Scientist: Our target is eL33, a protein of the large ribosomal subunit from Asgard archaea. Where does the antibody Fv sit on it?

Colleague: Across several strands and their neighboring loops. All structures and binding outcomes here are a model's predictions, not experimental measurements.

Scientist: The target sequence is: MSNNEVLKGRKGVVTSYRRGKHKQHTNQVLLKFNEIDSRSAASTLIGRRVQWTSPKGNGIQGKIVGLHGNNGVVRASFRRNLPGQAIGTGVKLK

The starting Fv, numbered sequentially along each chain, is: VH: QVQLQESGPGLVKPSETLSLTCAVSGYSISSFAASGWIRQPPGKGLEWIGSIFQLGITLYNPSLKSRVTISVDTSKNQFSLKLSSVTAADTAVYYCAGLLRGERKLQNWGQGTLVTVSS VL: QSVLTQPPSVSAAPGQKVTISCSGSSSNIGGYYVSWYQQLPGTAPKRLIYDDNKRASGIPDRFSGSKSGTSATLGITGLQTGDEADYYCGTLDSSGSWVFGGGTKLEIK

Predicted structure:
């Protein structure tokens, strides 16, 4: 079974917002996905698309652009800023 | 008014499992953005143990993660900590805390409970 | 060793002002929002500042927070004897972990 097929639809959560030093907007957030618990496992997620879904069902798409730390956390860049209260809300891998 | 209260044994023997429960009142635990545990050894600083988010997704302090389990019981409006294979170094005041969704400035902590690891 | 470095102690007279520093790196303070906590003797920590510079509910404006690069600063003006406490900086890091500074004891002399 390919790694891609195992990962499709994997559930994750927004754990924090990234704050850039320039202070212009950042649409980057940290995500933690279920059963992705190491840096090596998280590296397989680089380049994959993700979707955050609002309570109303509207989606915002993003892309995994980096790794953070050794616990499987990844950094994602979304097409638009997520709402300010998105911490703790769900995302899915595409 | 949101209140968090830790409970569990105050004395645990070395090599055993430390088990604590955080009871939440005045707010539904399923509505927290995150629920977590922090500890403080006597006379020392704060150490984050771990957090649990929606969908049962957890993050643990890397130095503890092989020994830590955090879980939620929504029917009892409680969350818990289990720390296995304890030693004297795990003696600390243990705090539970919750981050309320929709109110980033509101972070509620319990009063803390001392757990001593001793024979 | 704490990832976030704070001075072990600071002191000042009543009515004066102090700052407490918190030095980190691009993987924590430089990239994430900083909070500041007050811990009075025998009590649980209380959050004073969140999002680098915003006061938590009920915190008087003589407490302030700021950040420059990878360093954060808590400012306290009009010092009162009730401010004698331990102060901690805290932030999420790049793994989503919470990290705290080692704490600074504020003595009011």

Each candidate is compared with its parent, the best design so far. What comes of heavy Tyr60 to Val and Leu99 to Glu, with light Tyr32 to Phe and Leu92 to Gly?

Colleague: Computed binding goes down sharply. In the parent, light Tyr32 rests against target Arg18 and Leu30, while the other three make little or no contact. The candidate has no reliable pose, and no single mutation can be blamed.

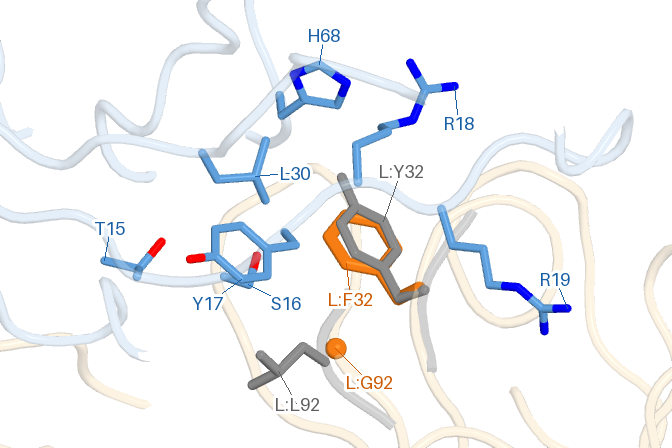
Light Tyr32 to Phe and Leu92 to Gly, overlaid on the parent's pose near target Ser16 and Arg18, with old side chains gray, new ones orange and target residues blue. Each close-up shows one of several predicted models, with close polar atoms joined by dashes; the text follows the consensus of the predictions, so the two can differ.

Scientist: And light Leu92 to Ile alone?

Colleague: It underperforms in silico. This CDR-L3 leucine grazes target Thr15 and Ser16. Isoleucine branches closer to the backbone, which may not suit the loop as it stands, but the pose is too uncertain to tell.

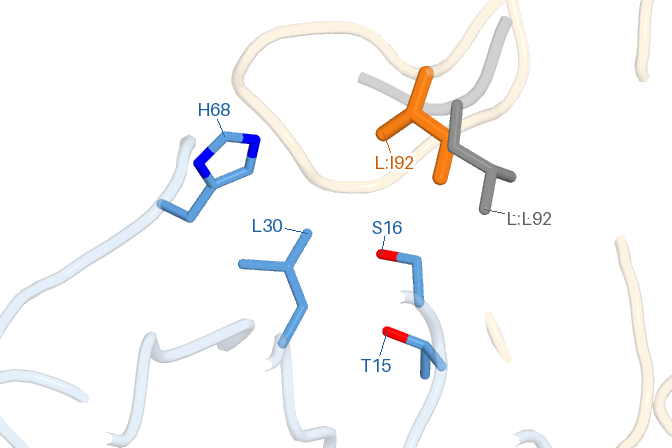
Light Leu92 to Ile, near target Thr15 and Ser16.

Scientist: What about light Ser95 to Asn?

Colleague: Computed binding holds about level, so the parent stays. Both residues brush target His68 and Gly69, and asparagine merely trades a faint contact with target Val73 for faint ones with Asn70 and Asn71.

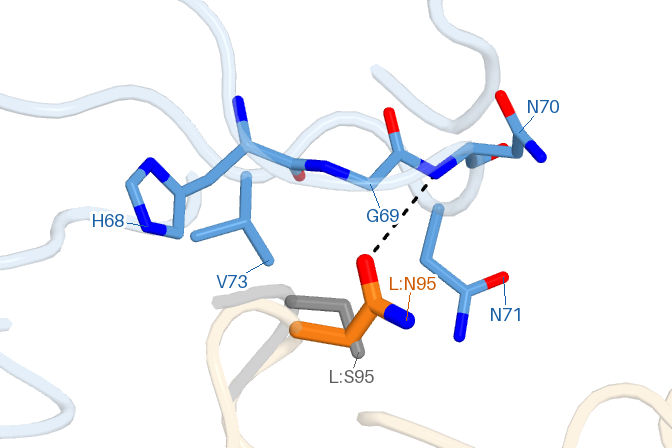
Light Ser95 to Asn, beside target His68 through Asn71.

Scientist: Heavy Leu59 to Phe, with light Ser94 to Gly?

Colleague: That pair underperforms badly in silico, with no dependable pose. Heavy Leu59 nestles among target Thr15, Lys32 and Val73, and light Ser94 meets target His68. A phenyl ring may crowd the leucine's niche.

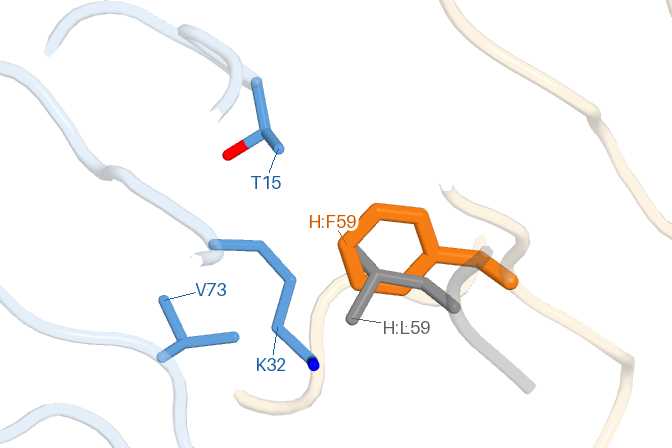
Heavy Leu59 to Phe, among target Thr15, Lys32 and Val73.

Scientist: Suppose heavy Leu59 to Phe comes with light Ser95 to Gly instead.

Colleague: Again computed binding goes far down, and the placement is uncertain. Light Ser95 only skims the target, so suspicion falls on the shared phenylalanine, though both candidates also add a flexible glycine.

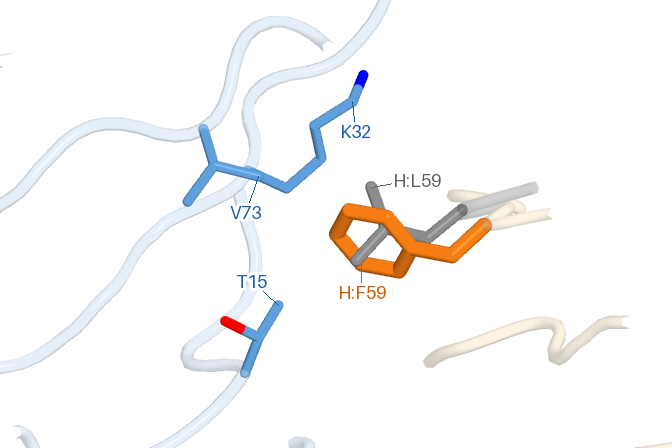
Heavy Leu59 to Phe, with target Thr15, Lys32 and Val73.

Scientist: How does heavy Ala33 to Thr fare?

Colleague: It underperforms by a wide margin in silico. This CDR-H1 alanine sits against target Ile87. Threonine's larger, polar branch may not fit, though there is no trustworthy pose to check.

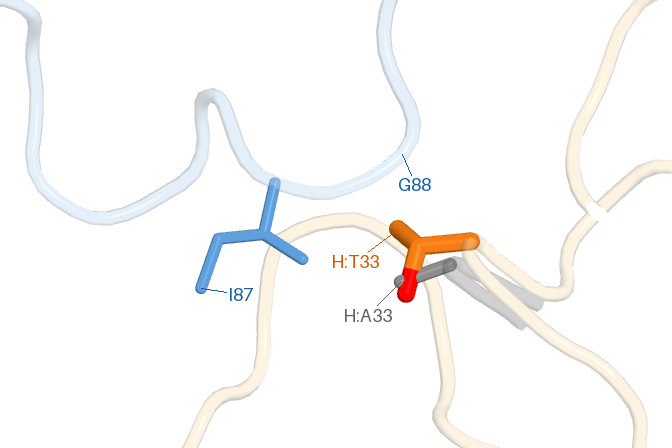
Heavy Ala33 to Thr, near target Ile87 and Gly88.

Scientist: And heavy Ile57 to Pro?

Colleague: Computed binding goes down steeply, leaving no clear pose. The isoleucine covers target Gly12, Val13 and Lys32. Proline has less reach and restricts the backbone, which could distort CDR-H2.

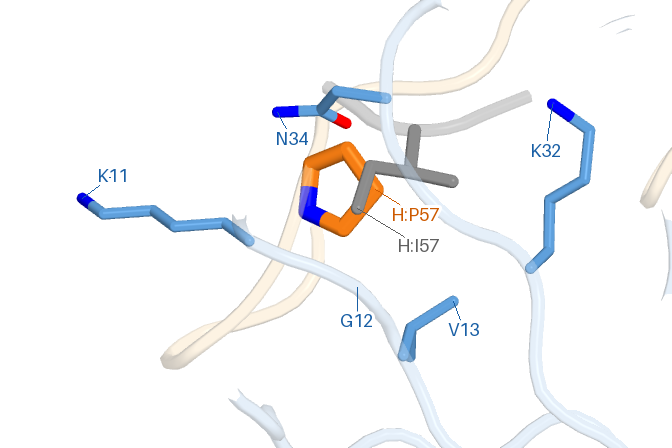
Heavy Ile57 to Pro, by target Gly12, Val13 and Lys32.

Scientist: What happens with heavy Leu99 to Tyr?

Colleague: The candidate underperforms in silico, and its pose is unsettled. This CDR-H3 leucine has no lasting target contact, so contacts don't explain the loss. It may support the loop from within.

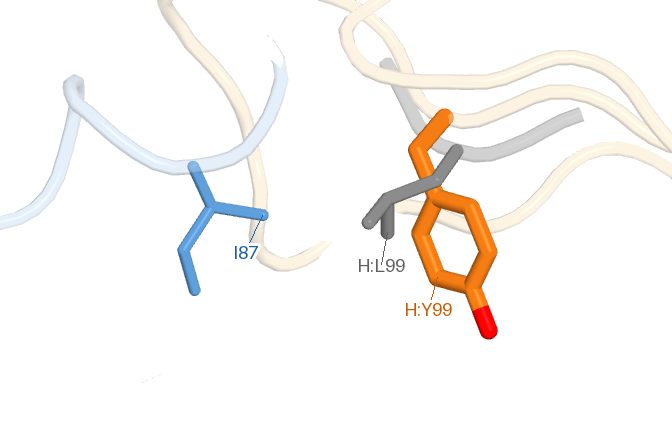
Heavy Leu99 to Tyr, with target Ile87.

Scientist: What of heavy Ile57 to Phe, with light Gly31 to Tyr and Ser95 to Val?

Colleague: In silico it greatly underperforms the parent, and cannot be placed reliably. Besides replacing that isoleucine and the peripheral serine, it alters light Gly31, whose backbone hydrogen-bonds to that of target Arg19. Either ring might be too bulky, but the effects aren't separated.

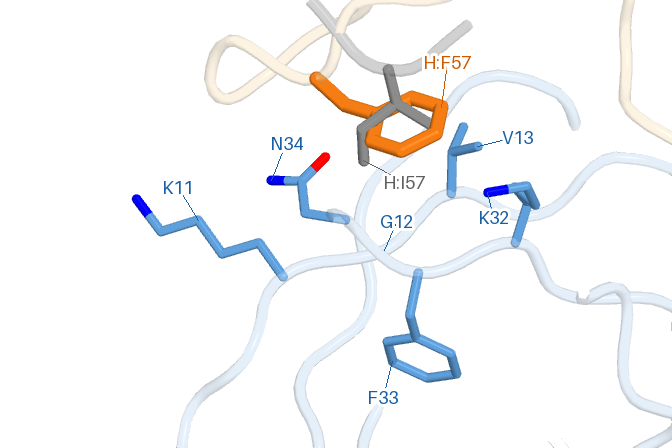
Heavy Ile57 to Phe, by target Gly12, Val13 and Lys32.

Scientist: How about light Leu92 to Ile, Ser94 to Gly and Ser95 to Asn?

Colleague: Computed binding goes up, and this becomes the parent. Light Ile92 settles against target Ser16, which leucine only grazed. Light Gly94 exchanges serine's packing against target His68 for a backbone-to-backbone hydrogen bond with Gly69, while light Asn95 still just brushes that loop.

None of these mutations improves a candidate in its earlier appearance, so context seems to matter. Glycine's freedom may let CDR-L3 approach the target backbone and accommodate isoleucine.

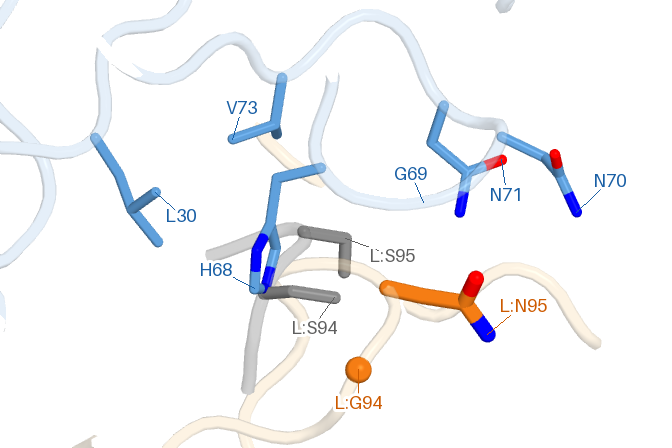
Light Ser94 to Gly and Ser95 to Asn, beside target His68 through Asn71.

Scientist: From that parent, heavy Ile57 to Tyr, with light Tyr32 to Trp and Asp93 to Asn?

Colleague: Computed binding goes down heavily, with no credible pose. In the parent, light Tyr32 lies against target Arg18, Leu30 and His68, and both it and the backbone of light Asp93 hydrogen-bond to that histidine. Tryptophan's bulk or the lost charge could disturb this arrangement. Heavy Ile57 also gives way to a ring, and every candidate replacing it fares poorly.

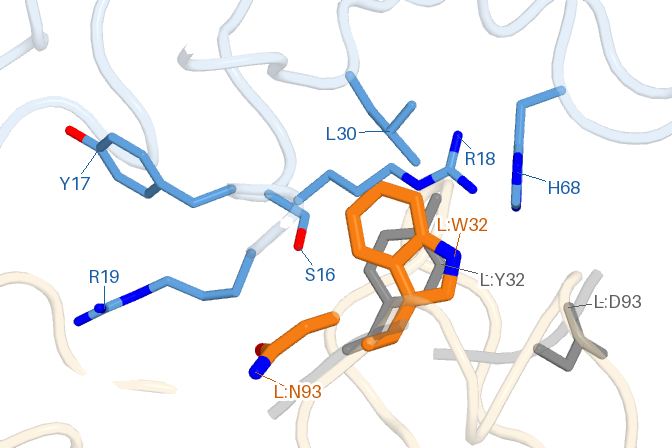
Light Tyr32 to Trp and Asp93 to Asn, near target Arg18, Leu30 and His68.

Scientist: And heavy Ala33 to Tyr and Phe53 to Val, with light Tyr32 to Leu and Tyr33 to Ser?

Colleague: It underperforms severely in silico, and its placement is unclear. Three aromatic contacts shrink at once: heavy Phe53 on target Val13 and Thr15, light Tyr32 on target Arg18, Leu30 and His68, and light Tyr33 on target Arg19 and Gln24. Meanwhile heavy position 33 grows beside target Ile87. Lost packing and crowding are both plausible.

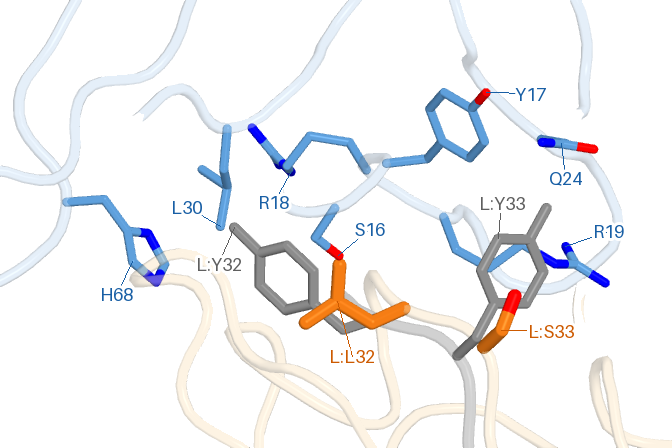
Light Tyr32 to Leu and Tyr33 to Ser, overlaid on the parent's pose near target Arg18, Arg19 and Gln24.

Scientist: What does light Gly30 to Gln do?

Colleague: Computed binding is essentially unchanged, and the parent stays. Glycine makes no consistent contact, and glutamine scarcely reaches target Arg19.

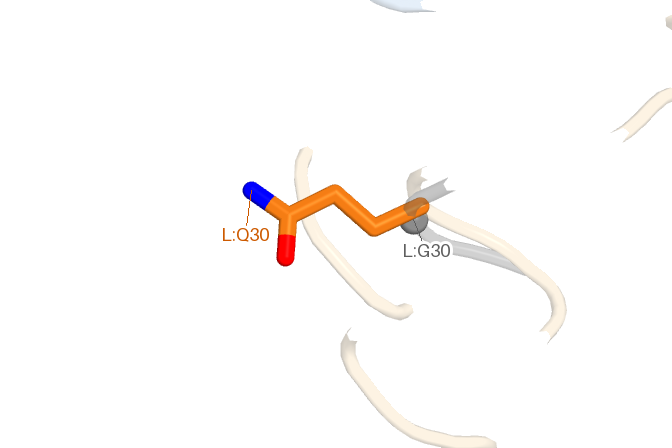
Light Gly30 to Gln, with no target residue near enough to show.

Scientist: And light Tyr32 to Met?

Colleague: It outperforms the parent in silico and is carried forward. Methionine keeps the packing against target Arg18 and Leu30 but loses the contact and hydrogen bond with His68. The contacts alone don't explain the gain, though a slim, flexible side chain may fit more easily than a ring.

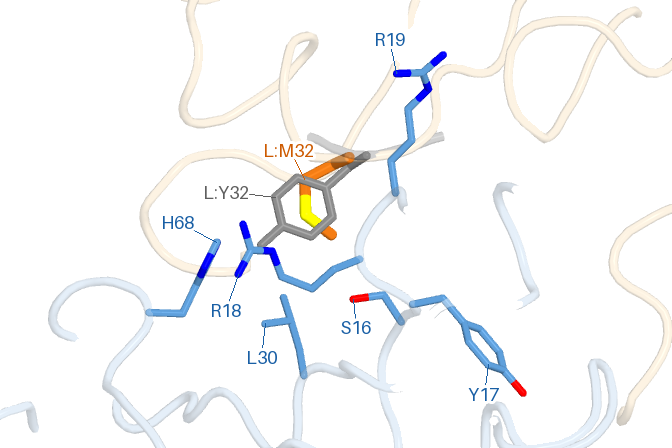
Light Tyr32 to Met, near target Arg18, Leu30 and His68.

Scientist: What about heavy Leu55 to Gly, with light Trp98 to Thr?

Colleague: Computed binding goes up, and both are kept. Heavy position 55 loses its contact with target Lys11, and neither residue at light 98 steadily touches the target. The gains lie elsewhere: heavy Gln54 hydrogen-bonds to the backbone of target Gly88 and meets Thr89. The backbone of heavy Tyr60 bonds to target Asn71, which heavy Pro62 no longer touches. Smaller side chains may let the Fv reseat, but neither mutation is tested alone.

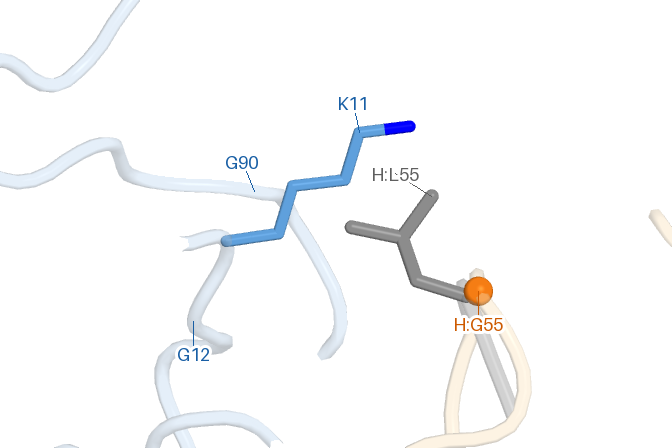
Heavy Leu55 to Gly, near target Lys11, Gly12 and Gly90.

Scientist: And heavy Ser35 to Leu, Glu103 to Pro and Leu106 to Glu, with light Asp52 to Ile?

Colleague: That candidate outperforms in silico, and all four are kept. Light Ile52 gives up aspartate's salt bridge with target Arg19 but still lies against it. Heavy Pro103 skims target Gln85, while heavy 35 and 106 still make no steady contact.

New hydrogen bonds reach the backbone of target Arg19 from light Lys67 and the backbone of light Met32, and that lysine's charge no longer sits close to the arginine's. Heavy Lys105 bonds to the backbone of target Gly84. These gains may outweigh the lost salt bridge, heavy Ala33's lost packing against target Ile87 and heavy Gln54's lost bond to target Gly88. No single mutation can take the credit.

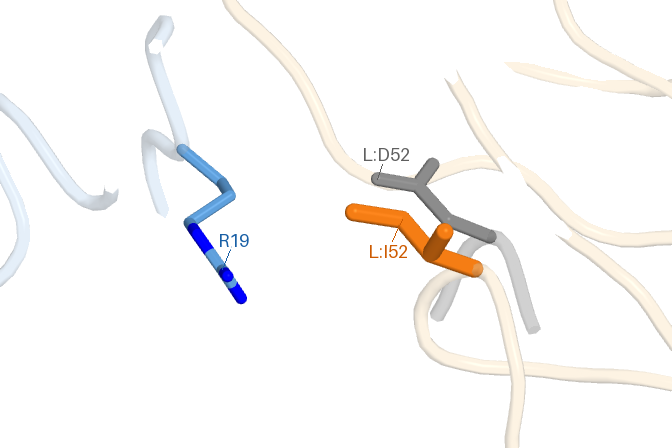
Light Asp52 to Ile, beside target Arg19.

Scientist: Which design is best overall?

Colleague: That last one, which far outperforms the start in silico and has a confidently predicted interface. Its sequence is: VH: QVQLQESGPGLVKPSETLSLTCAVSGYSISSFAALGWIRQPPGKGLEWIGSIFQGGITLYNPSLKSRVTISVDTSKNQFSLKLSSVTAADTAVYYCAGLLRGPRKEQNWGQGTLVTVSS VL: QSVLTQPPSVSAAPGQKVTISCSGSSSNIGGMYVSWYQQLPGTAPKRLIYDINKRASGIPDRFSGSKSGTSATLGITGLQTGDEADYYCGTIDGNGSTVFGGGTKLEIK

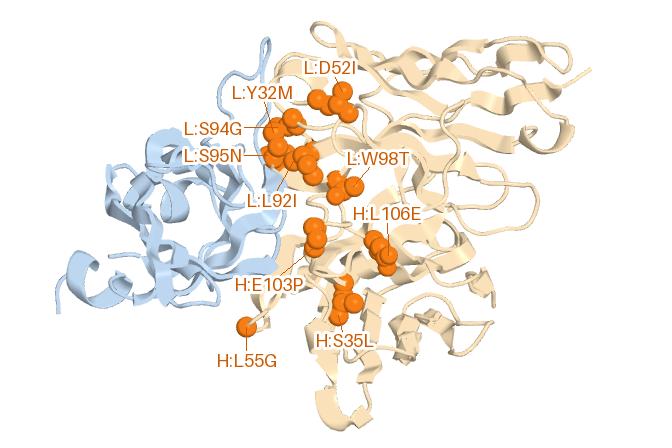
The whole final complex, with the target pale blue, the binder pale orange and side chains that differ from the start as orange spheres.

Scientist: So what does this target want from a binder?

Colleague: The predictions favor a hydrophobic CDR-H2 patch, with aromatic heavy Phe53 and aliphatic Ile57 and Leu59 covering target Val13, Thr15, Lys32 and Val73. They also favor flexible light Met32 against target Arg18 and Leu30, with light Tyr33 and Ile52 along target Arg19.

Around that packing, they favor hydrogen bonds to the target's backbone: light Gly31, Met32 and Lys67 to Arg19, light Gly94 and Asn95 to Gly69 and Asn70, and heavy Lys65, Arg101 and Lys105 to Asp37, Gly88 and Gly84.

They disfavor enlarging heavy Ala33, proline at heavy 57 and tyrosine at heavy 99. Aromatic rings at heavy 57 or 59, and stripping several aromatic contacts together, also look unfavorable, though that evidence comes only from combined mutations.